Target, D-alanyl-D-alanine carboxypeptidase: MRQWDQRSLKNLQGIHPELRRVMDRALQDSPFPFIITEGLRTIERQRELVRIGASKTLNSRHLTGHAVDLVPFVDIDKDGKVESEEMYAWPLYHRLAPAIKAAAQSENVPIVWGGDWRFKDGPHWELSWKAYPA

Starting binder, an antibody Fv: VH: QVQLVQSGAEVKKPGASVKVSCKASGYTFTDNAIHWVRQAPGQGLEWMGYIDPESGGTKYNEKFKGKATMTSDTSASTAYMELSSLRSDDTAVYYCARFIMGIGGLNYWGQGTTVTVSS VL: DIVMTQSPSTLSASVGDRVTITCKASQSIDTQLAWYQQKPGKAPKLLISDASRLQSGVPSRFSGSGSGTEFTLTISSLQPDDFATYFCQQNYNAVFTFGQGTKLEIK

In silico complex, binder last:
Amino acid sequence: MRQWDQRSLKNLQGIHPELRRVMDRALQDSPFPFIITEGLRTIERQRELVRIGASKTLNSRHLTGHAVDLVPFVDIDKDGKVESEEMYAWPLYHRLAPAIKAAAQSENVPIVWGGDWRFKDGPHWELSWKAYPA
Amino acid sequence: QVQLVQSGAEVKKPGASVKVSCKASGYTFTDNAIHWVRQAPGQGLEWMGYIDPESGGTKYNEKFKGKATMTSDTSASTAYMELSSLRSDDTAVYYCARFIMGIGGLNYWGQGTTVTVSS
Amino acid sequence: DIVMTQSPSTLSASVGDRVTITCKASQSIDTQLAWYQQKPGKAPKLLISDASRLQSGVPSRFSGSGSGTEFTLTISSLQPDDFATYFCQQNYNAVFTFGQGTKLEIK
Repeated sequence: MRQWDQRSLKNLQGIHPELRRVMDRALQDSPFPFIITEGLRTIERQRELVRIGASKTLNSRHLTGHAVDLVPFVDIDKDGKVESEEMYAWPLYHRLAPAIKAAAQSENVPIVWGGDWRFKDGPHWELSWKAYPA
Repeated sequence: QVQLVQSGAEVKKPGASVKVSCKASGYTFTDNAIHWVRQAPGQGLEWMGYIDPESGGTKYNEKFKGKATMTSDTSASTAYMELSSLRSDDTAVYYCARFIMGIGGLNYWGQGTTVTVSS
Repeated sequence: DIVMTQSPSTLSASVGDRVTITCKASQSIDTQLAWYQQKPGKAPKLLISDASRLQSGVPSRFSGSGSGTEFTLTISSLQPDDFATYFCQQNYNAVFTFGQGTKLEIK
């Protein structure tokens, strides 16, 4: 049974309980492990991300615990190293996404993947605005 | 304002090593990986790899495994790249740059560090 | 590794011209392609990400298109400031690769 590492547990603090349920299920059901790299975000941090161009909006779902960022955590090295982050490997995000969507469907939690957006954000997952209005 | 400021030019003999620094300011250093890109004189851009300052994790282009070692010091908001066993064909400009996944590109670059290896 | 092949290697053009630079990937990279401009002695500057997303502060005469394996950068009306070398780069897999570059020269 997979368990969250300490970094993921810290970043899961304060997220919406239904999003947490999806992520807990997805960790078990996914083809490989992943870690949570961000969850709840302060308005001060969101302003900073907009200022540096990392975000286009002050209305981020991270502000209310309705979003997480996650990255694949797999063995990417043929020399026998243990898992490491694969923050830029789109094929791995595409392998995770169906599993995360299936976990959300099984939990009856409508979820949105940033990787499906016109300008893609592979790490990003958020609760549906329609189902979870701000 | 986001800035990546690199250490100054280096002249080295074959067989020596060099450590290039890249000091970040204007953002939370641990938020994003620092990538390294080289450009030999008159040549194109070559991606070397990255370091994630939060985890210390690295990814190397296979061409540079054993040649380059990427590290970071989070207390100094500084990334480093050490090149070992220098040869004349290691002569190049070495850039650090920040990739933002949500943007999909290397949108902040250091000014470059020229490393010249001559006998 | 995903090989990125640019064409042409060198392009001569005049102010006011419409120019197009092509980048081909050795396998599908969806839309995970960026375009950079580099002037002599300077670091590259990101122009376009995600194949077609114009970056803030980049003039609207620059545009990008494509998906899968073939991508284009277009400058609709060339200005003096646009004479530079242009690189494409894929960020689809963890091993990023650049095209060899296209030098855009004044005719």

The site is built largely from loops. At its centre, target Y88 is surrounded by heavy A33, H35, Y50, F99 and M101 and by light F96, while target W90 lies against heavy M101, light Q32 and light Y92. Around these two rings the target presents acidic groups at E85, E86 and D121, basic groups at R7, R45 and K120, and nonpolar surfaces at I52 and F119.

Binder residues are labelled heavy or light, and unlabelled residues belong to the target. Numbering runs sequentially along each chain and follows no antibody convention. All structures and changes in binding described here are computed predictions, not measurements. Each variant is made from, and compared with, the current lead, which at first is the starting binder.

## Variant 1: light Y92R

The likely effect of light Y92R is that predicted binding gets much weaker. In the current lead, this CDR-L3 tyrosine rests against W90 and P91, and its backbone forms a hydrogen bond with the backbone of W90. With arginine, the binder has no reliable placement on the target, so new contacts cannot be assigned. A flexible, charged side chain is probably a poor replacement for a flat ring against tryptophan and proline. The tyrosine stays.

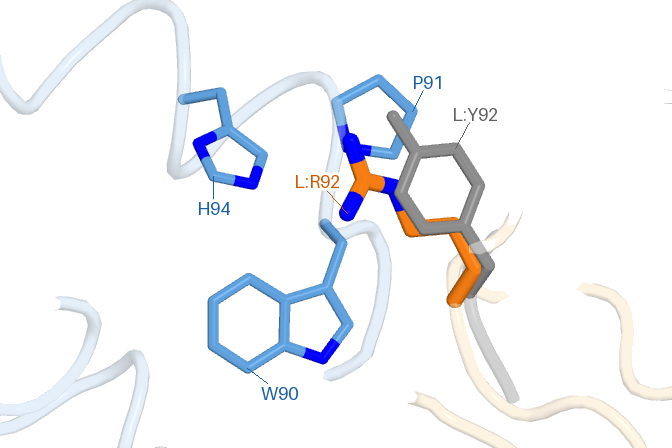
Light Y92R, laid onto the earlier design's pose near target W90, P91 and H94, with the old side chain gray, the new one orange and target residues blue. Here and below, any dashes link polar atoms that lie close in one sampled model; the text goes by what most predictions agree on, which may be fewer bonds.

## Variant 2: heavy M101F

When introduced into this binder, heavy M101F has little predicted effect on binding. The CDR-H3 methionine lies among Y88, W90, Y93 and P123. Phenylalanine keeps these neighbours and also reaches G122, which suggests that this largely aromatic pocket accepts either hydrophobic side chain. The current lead keeps methionine.

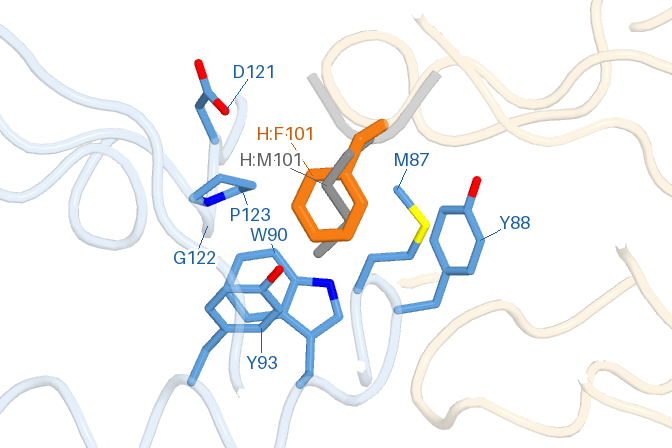
Heavy M101F among target residues including Y88, W90, Y93, G122 and P123.

## Variant 3: heavy A33W + heavy H35L

If heavy A33W + heavy H35L is introduced, the predicted verdict for binding is severe impairment. Both original CDR-H1 residues touch Y88, and the variant yields no dependable model of the complex. Tryptophan may overfill the space beside Y88, while leucine removes a polar ring, but their effects cannot be separated. Neither substitution is kept.

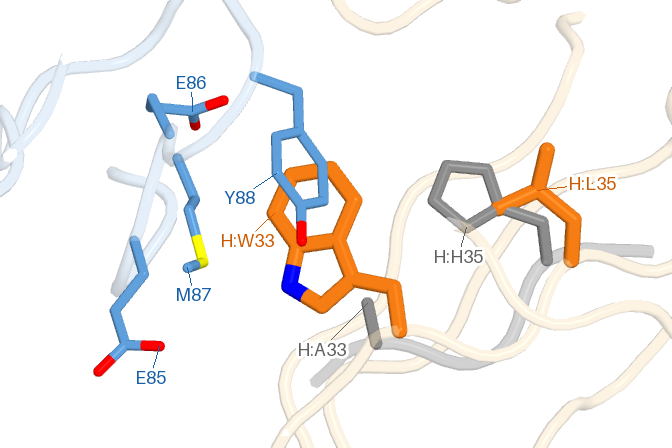
Heavy A33W + heavy H35L beside target E85, E86, M87 and Y88.

## Variant 4: light S52K

Here light S52K is examined. Modelled binding is essentially unaffected by it. The CDR-L2 serine only grazes F119, and lysine finds no lasting partner. The hydrogen bond from light D50 to the K120 backbone also disappears, at no evident cost. The position seems peripheral, and the current lead stands.

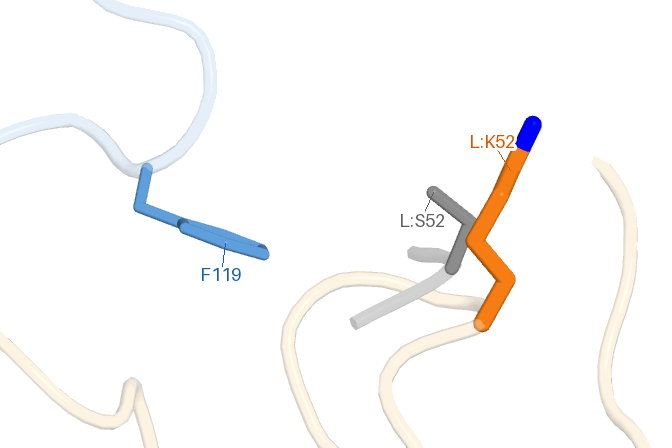
Light S52K near target F119.

## Variant 5: heavy Y108R + light Y92S

Predicted affinity after heavy Y108R + light Y92S is greatly reduced. In the current lead, heavy Y108 lies against I52 and hydrogen-bonds to its backbone, while light Y92 covers W90 and P91. Without these rings, the binder's position becomes uncertain. The result fits a need for the ring at light 92, as in variant 1, although the share due to heavy Y108R is unknown. Both tyrosines are retained.

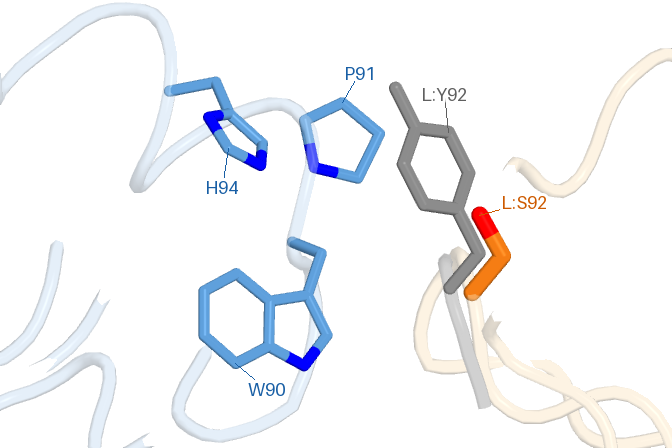
Light Y92S near target W90, P91 and H94.

## Variant 6: heavy N107D

The expected effect of heavy N107D is that binding gets neither stronger nor weaker. Asparagine and aspartate both just brush I52, so the new charge gains no partner on the target. Hydrogen bonds from heavy Y108 to the I52 backbone and from light D50 to the K120 backbone are lost, which suggests that neither is decisive. The substitution is not carried forward.

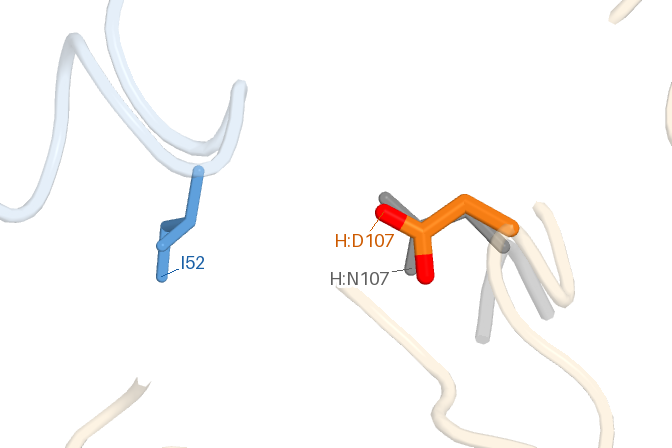
Heavy N107D near target I52.

## Variant 7: light N91D + light F96L

When introduced together, light N91D + light F96L are predicted to impair binding sharply. Light F96 forms part of the wall around Y88, and light N91 makes glancing contact with Y88 and W90. No trustworthy arrangement of the complex emerges for the variant. Losing an aromatic neighbour of Y88 could be responsible, as could the cost of stripping water from a carboxylate beside two rings. The pair is discarded.

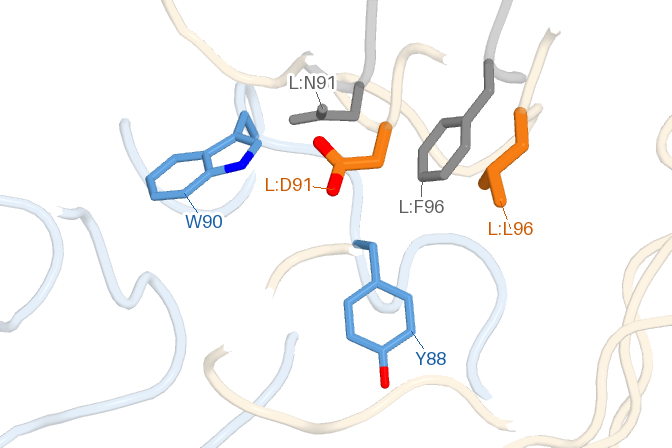
Light N91D + light F96L beside target Y88 and W90.

## Variant 8: heavy G102N

If heavy G102N is introduced, the computed verdict for binding is improvement. This CDR-H3 glycine scarcely reaches K120 and D121. Asparagine hydrogen-bonds to the A54 backbone and fits against A54, F119 and D121, apparently filling room that glycine leaves empty.

Elsewhere, heavy V2 loses its contact with I52, heavy E54 its close packing with R7, and heavy Y108 its hydrogen bond to I52. The new contacts seem to outweigh these losses, and the variant becomes the current lead.

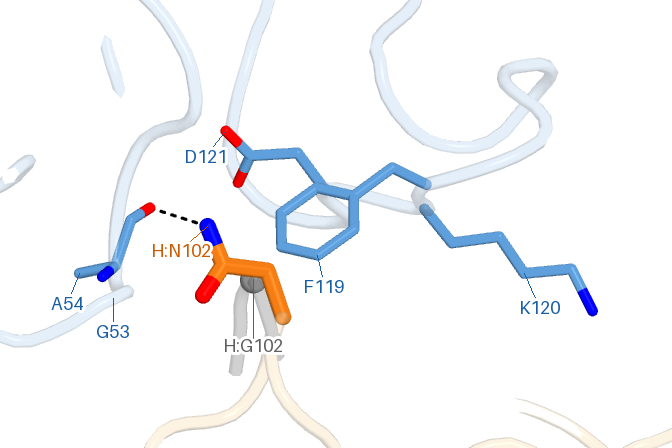
Heavy G102N among target G53, A54, F119, K120 and D121.

## Variant 9: heavy D52N + heavy P53S

Here heavy D52N + heavy P53S is examined. Predicted binding is enhanced by the pair. Heavy D52, in CDR-H2, holds a negative charge close to E85. Asparagine has nearly the same shape and keeps the contact with M87, but its neutral amide can donate a hydrogen bond, and it forms one with E85.

Turning repulsion into attraction is a plausible explanation. Neither proline nor serine at heavy 53 makes persistent contact with the target, though an effect on the loop's shape cannot be excluded. Both substitutions enter the current lead.

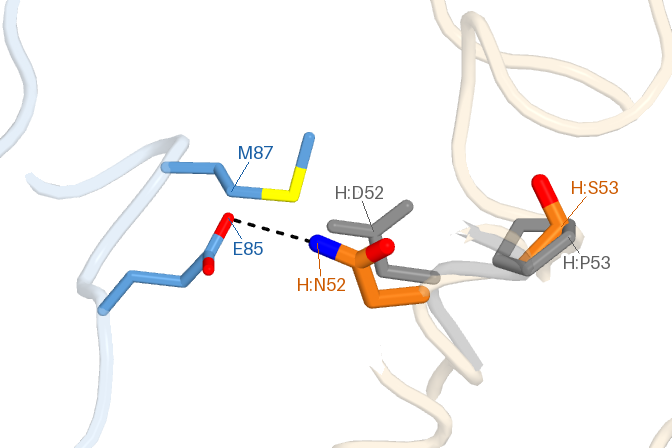
Heavy D52N + heavy P53S near target E85 and M87.

## Variant 10: heavy H35M + light Q32Y

Computed affinity after heavy H35M + light Q32Y is about unchanged. Methionine gives up the histidine's contact with Y88. Tyrosine at light 32 stays against W90, reaches K120, and hydrogen-bonds to H94 where glutamine bonded to W90. Light A94 also comes to touch Y88, while heavy T28 loses a hydrogen bond to E48 and heavy N52 its contact with M87. Gains and losses may cancel, and the pair is not adopted.

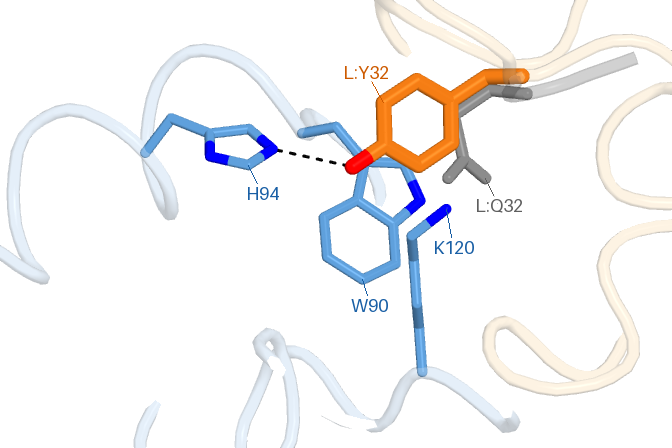
Light Q32Y beside target W90, H94 and K120.

## Variant 11: heavy Y50K

The likely effect of heavy Y50K is that modelled binding gets weaker. The tyrosine flanks Y88, whereas lysine lies against E85 without forming a salt bridge. Heavy H35 also leaves Y88, and heavy N52 trades its E85 hydrogen bond and M87 contact for a contact with S84. Heavy K59 gains a salt bridge to D77, but light R53 comes near the like-charged K56.

A positive charge near this acidic stretch apparently cannot make up for loosening the enclosure of Y88. The current lead keeps tyrosine.

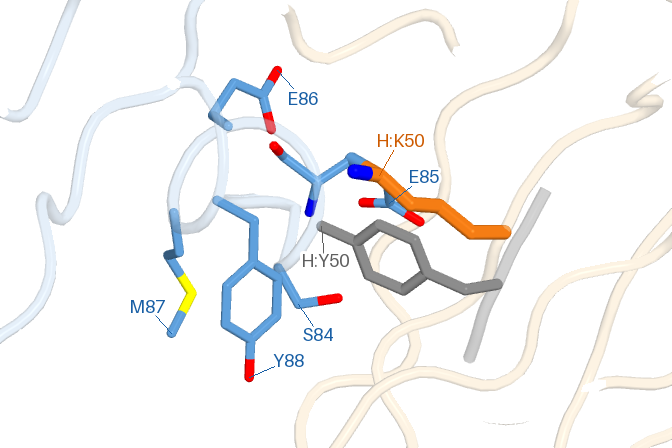
Heavy Y50K beside target S84, E85, E86, M87 and Y88.

## Variant 12: heavy E54R + heavy N102R

When introduced into the current lead, heavy E54R + heavy N102R improves predicted binding. At heavy 54, a salt bridge with R7 gives way to one with E85, although the new arginine lies against the like-charged R7. At heavy 102, arginine gives up the asparagine's contacts with A54 but stays against D121 and forms a salt bridge with it.

Heavy Y108 regains its hydrogen bond to I52, and heavy N52 loses contact with M87. Light D50 exchanges a salt bridge with K120 for a hydrogen bond to that residue's backbone and a contact with F119. Pairing with the target's carboxylates probably underlies the gain, but neither arginine can be credited alone. This variant becomes the current lead.

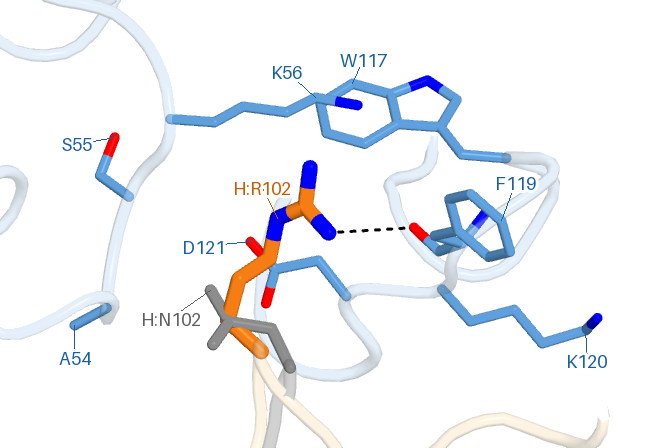
Heavy N102R among target residues including A54, W117, F119, K120 and D121.

## Variant 13: heavy T58A + light N93D

If heavy T58A + light N93D is introduced, the predicted verdict for binding is no appreciable change. Heavy 58 has no consistent contact with the target as either residue. Light N93 rests on A89 and P91, whereas aspartate only skims Y88, so the asparagine's contacts seem to contribute little. Neither substitution is taken up.

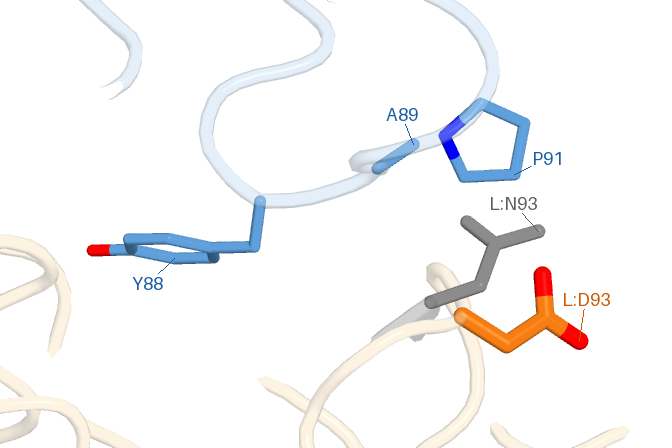
Light N93D near target Y88, A89 and P91.

## Variant 14: light Q32W

Here light Q32W is examined. Modelled binding is greatly diminished by it. Glutamine both touches W90 and hydrogen-bonds to it, while tryptophan lies against W90 and K120 with no such bond. The heavy R54 salt bridge to E85 is lost, as are the hydrogen bonds from heavy Y108 to I52 and from light T31 to K120. The heavy A33 backbone gains a hydrogen bond to Y88.

Tyrosine at light 32, tolerated alongside heavy H35M in variant 10, also lacks the bond to W90 but makes one to H94. The larger indole may therefore shift the interface without finding a polar partner in return. Glutamine stays.

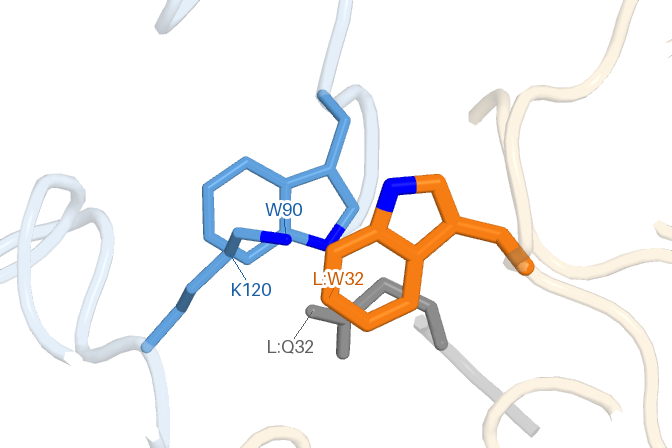
Light Q32W beside target W90 and K120.

## Variant 15: heavy T58A

Expected affinity after heavy T58A alone is about unchanged. Neither threonine nor alanine engages the target steadily. Heavy N52 recovers its contact with M87 and heavy R54 loses its salt bridge to E85, a hint that this bridge is not essential. The current lead keeps threonine.

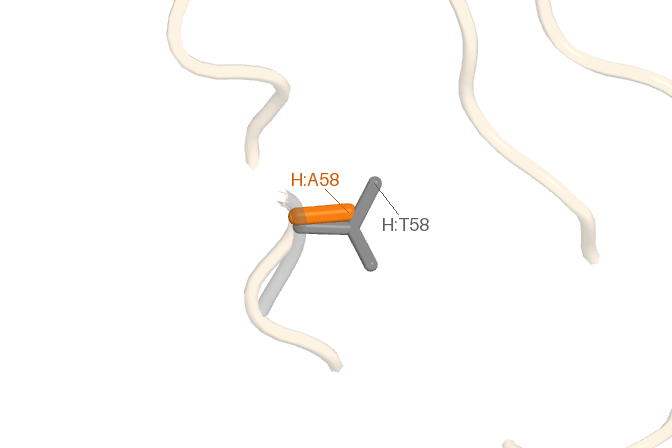
Heavy T58A, with no target residue close enough to be drawn.

## Variant 16: heavy G26M + heavy K59Y

The predicted effect of heavy G26M + heavy K59Y is that binding gets weaker. The backbone of heavy G26 hydrogen-bonds to R51, and methionine loses this contact, perhaps because it disfavors a backbone shape open to glycine. Tyrosine at heavy 59 replaces a salt bridge to E86 with only faint contact with I76 and E86. Either loss could account for the result, and the pair is dropped.

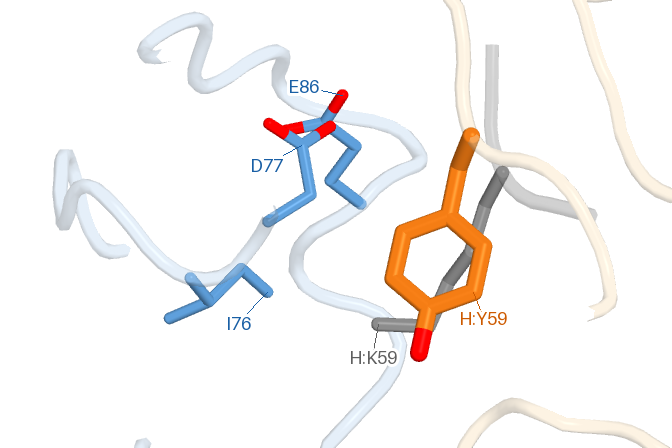
Heavy K59Y near target I76, D77 and E86.

## The final design

The best design overall is variant 12, which differs from the start by heavy D52N + P53S + E54R + G102R. It is predicted to bind far better than the starting binder, and its interface is modelled with confidence.

Final sequence: VH: QVQLVQSGAEVKKPGASVKVSCKASGYTFTDNAIHWVRQAPGQGLEWMGYINSRSGGTKYNEKFKGKATMTSDTSASTAYMELSSLRSDDTAVYYCARFIMRIGGLNYWGQGTTVTVSS VL: DIVMTQSPSTLSASVGDRVTITCKASQSIDTQLAWYQQKPGKAPKLLISDASRLQSGVPSRFSGSGSGTEFTLTISSLQPDDFATYFCQQNYNAVFTFGQGTKLEIK

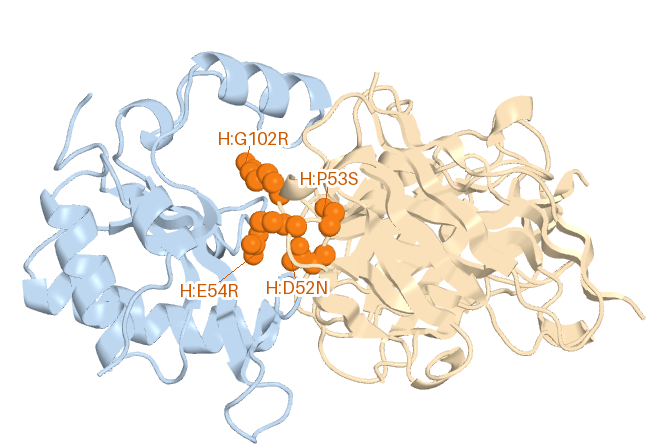
The whole final complex, with the target pale blue, the binder pale orange and the side chains that differ from the start as orange spheres.

## What the target wants from a binder

The predictions favor an intact, largely aromatic enclosure for Y88 and W90. The clearest evidence is for the tyrosines at heavy 50 and light 92, where single basic replacements lower predicted binding. Heavy 101 suits a large hydrophobic residue, either methionine or phenylalanine, and light 32 suits a side chain that finds a hydrogen-bond partner, such as glutamine. A small residue at heavy 33 and rings at light 96 and heavy 108 also appear worth keeping, though that evidence comes only from paired substitutions.

The predicted gains lie around this core, where the heavy chain meets acidic loops. Heavy 102 favors a polar side chain that reaches D121: asparagine improves on glycine, and arginine does better still in company with heavy R54. Near E85, the favored designs replace the binder's acids with a neutral amide at heavy 52 and arginine at heavy 54. Heavy K59, facing E86, and heavy G26, facing R51, are best retained, since replacing them together is unfavorable.

The predictions argue against trading core rings for charges, placing tryptophan at light 32, crowding Y88, and setting a carboxylate beside E85. The substitutions tried at marginal positions, namely light 52, heavy 58 and heavy 107, offer little in either direction.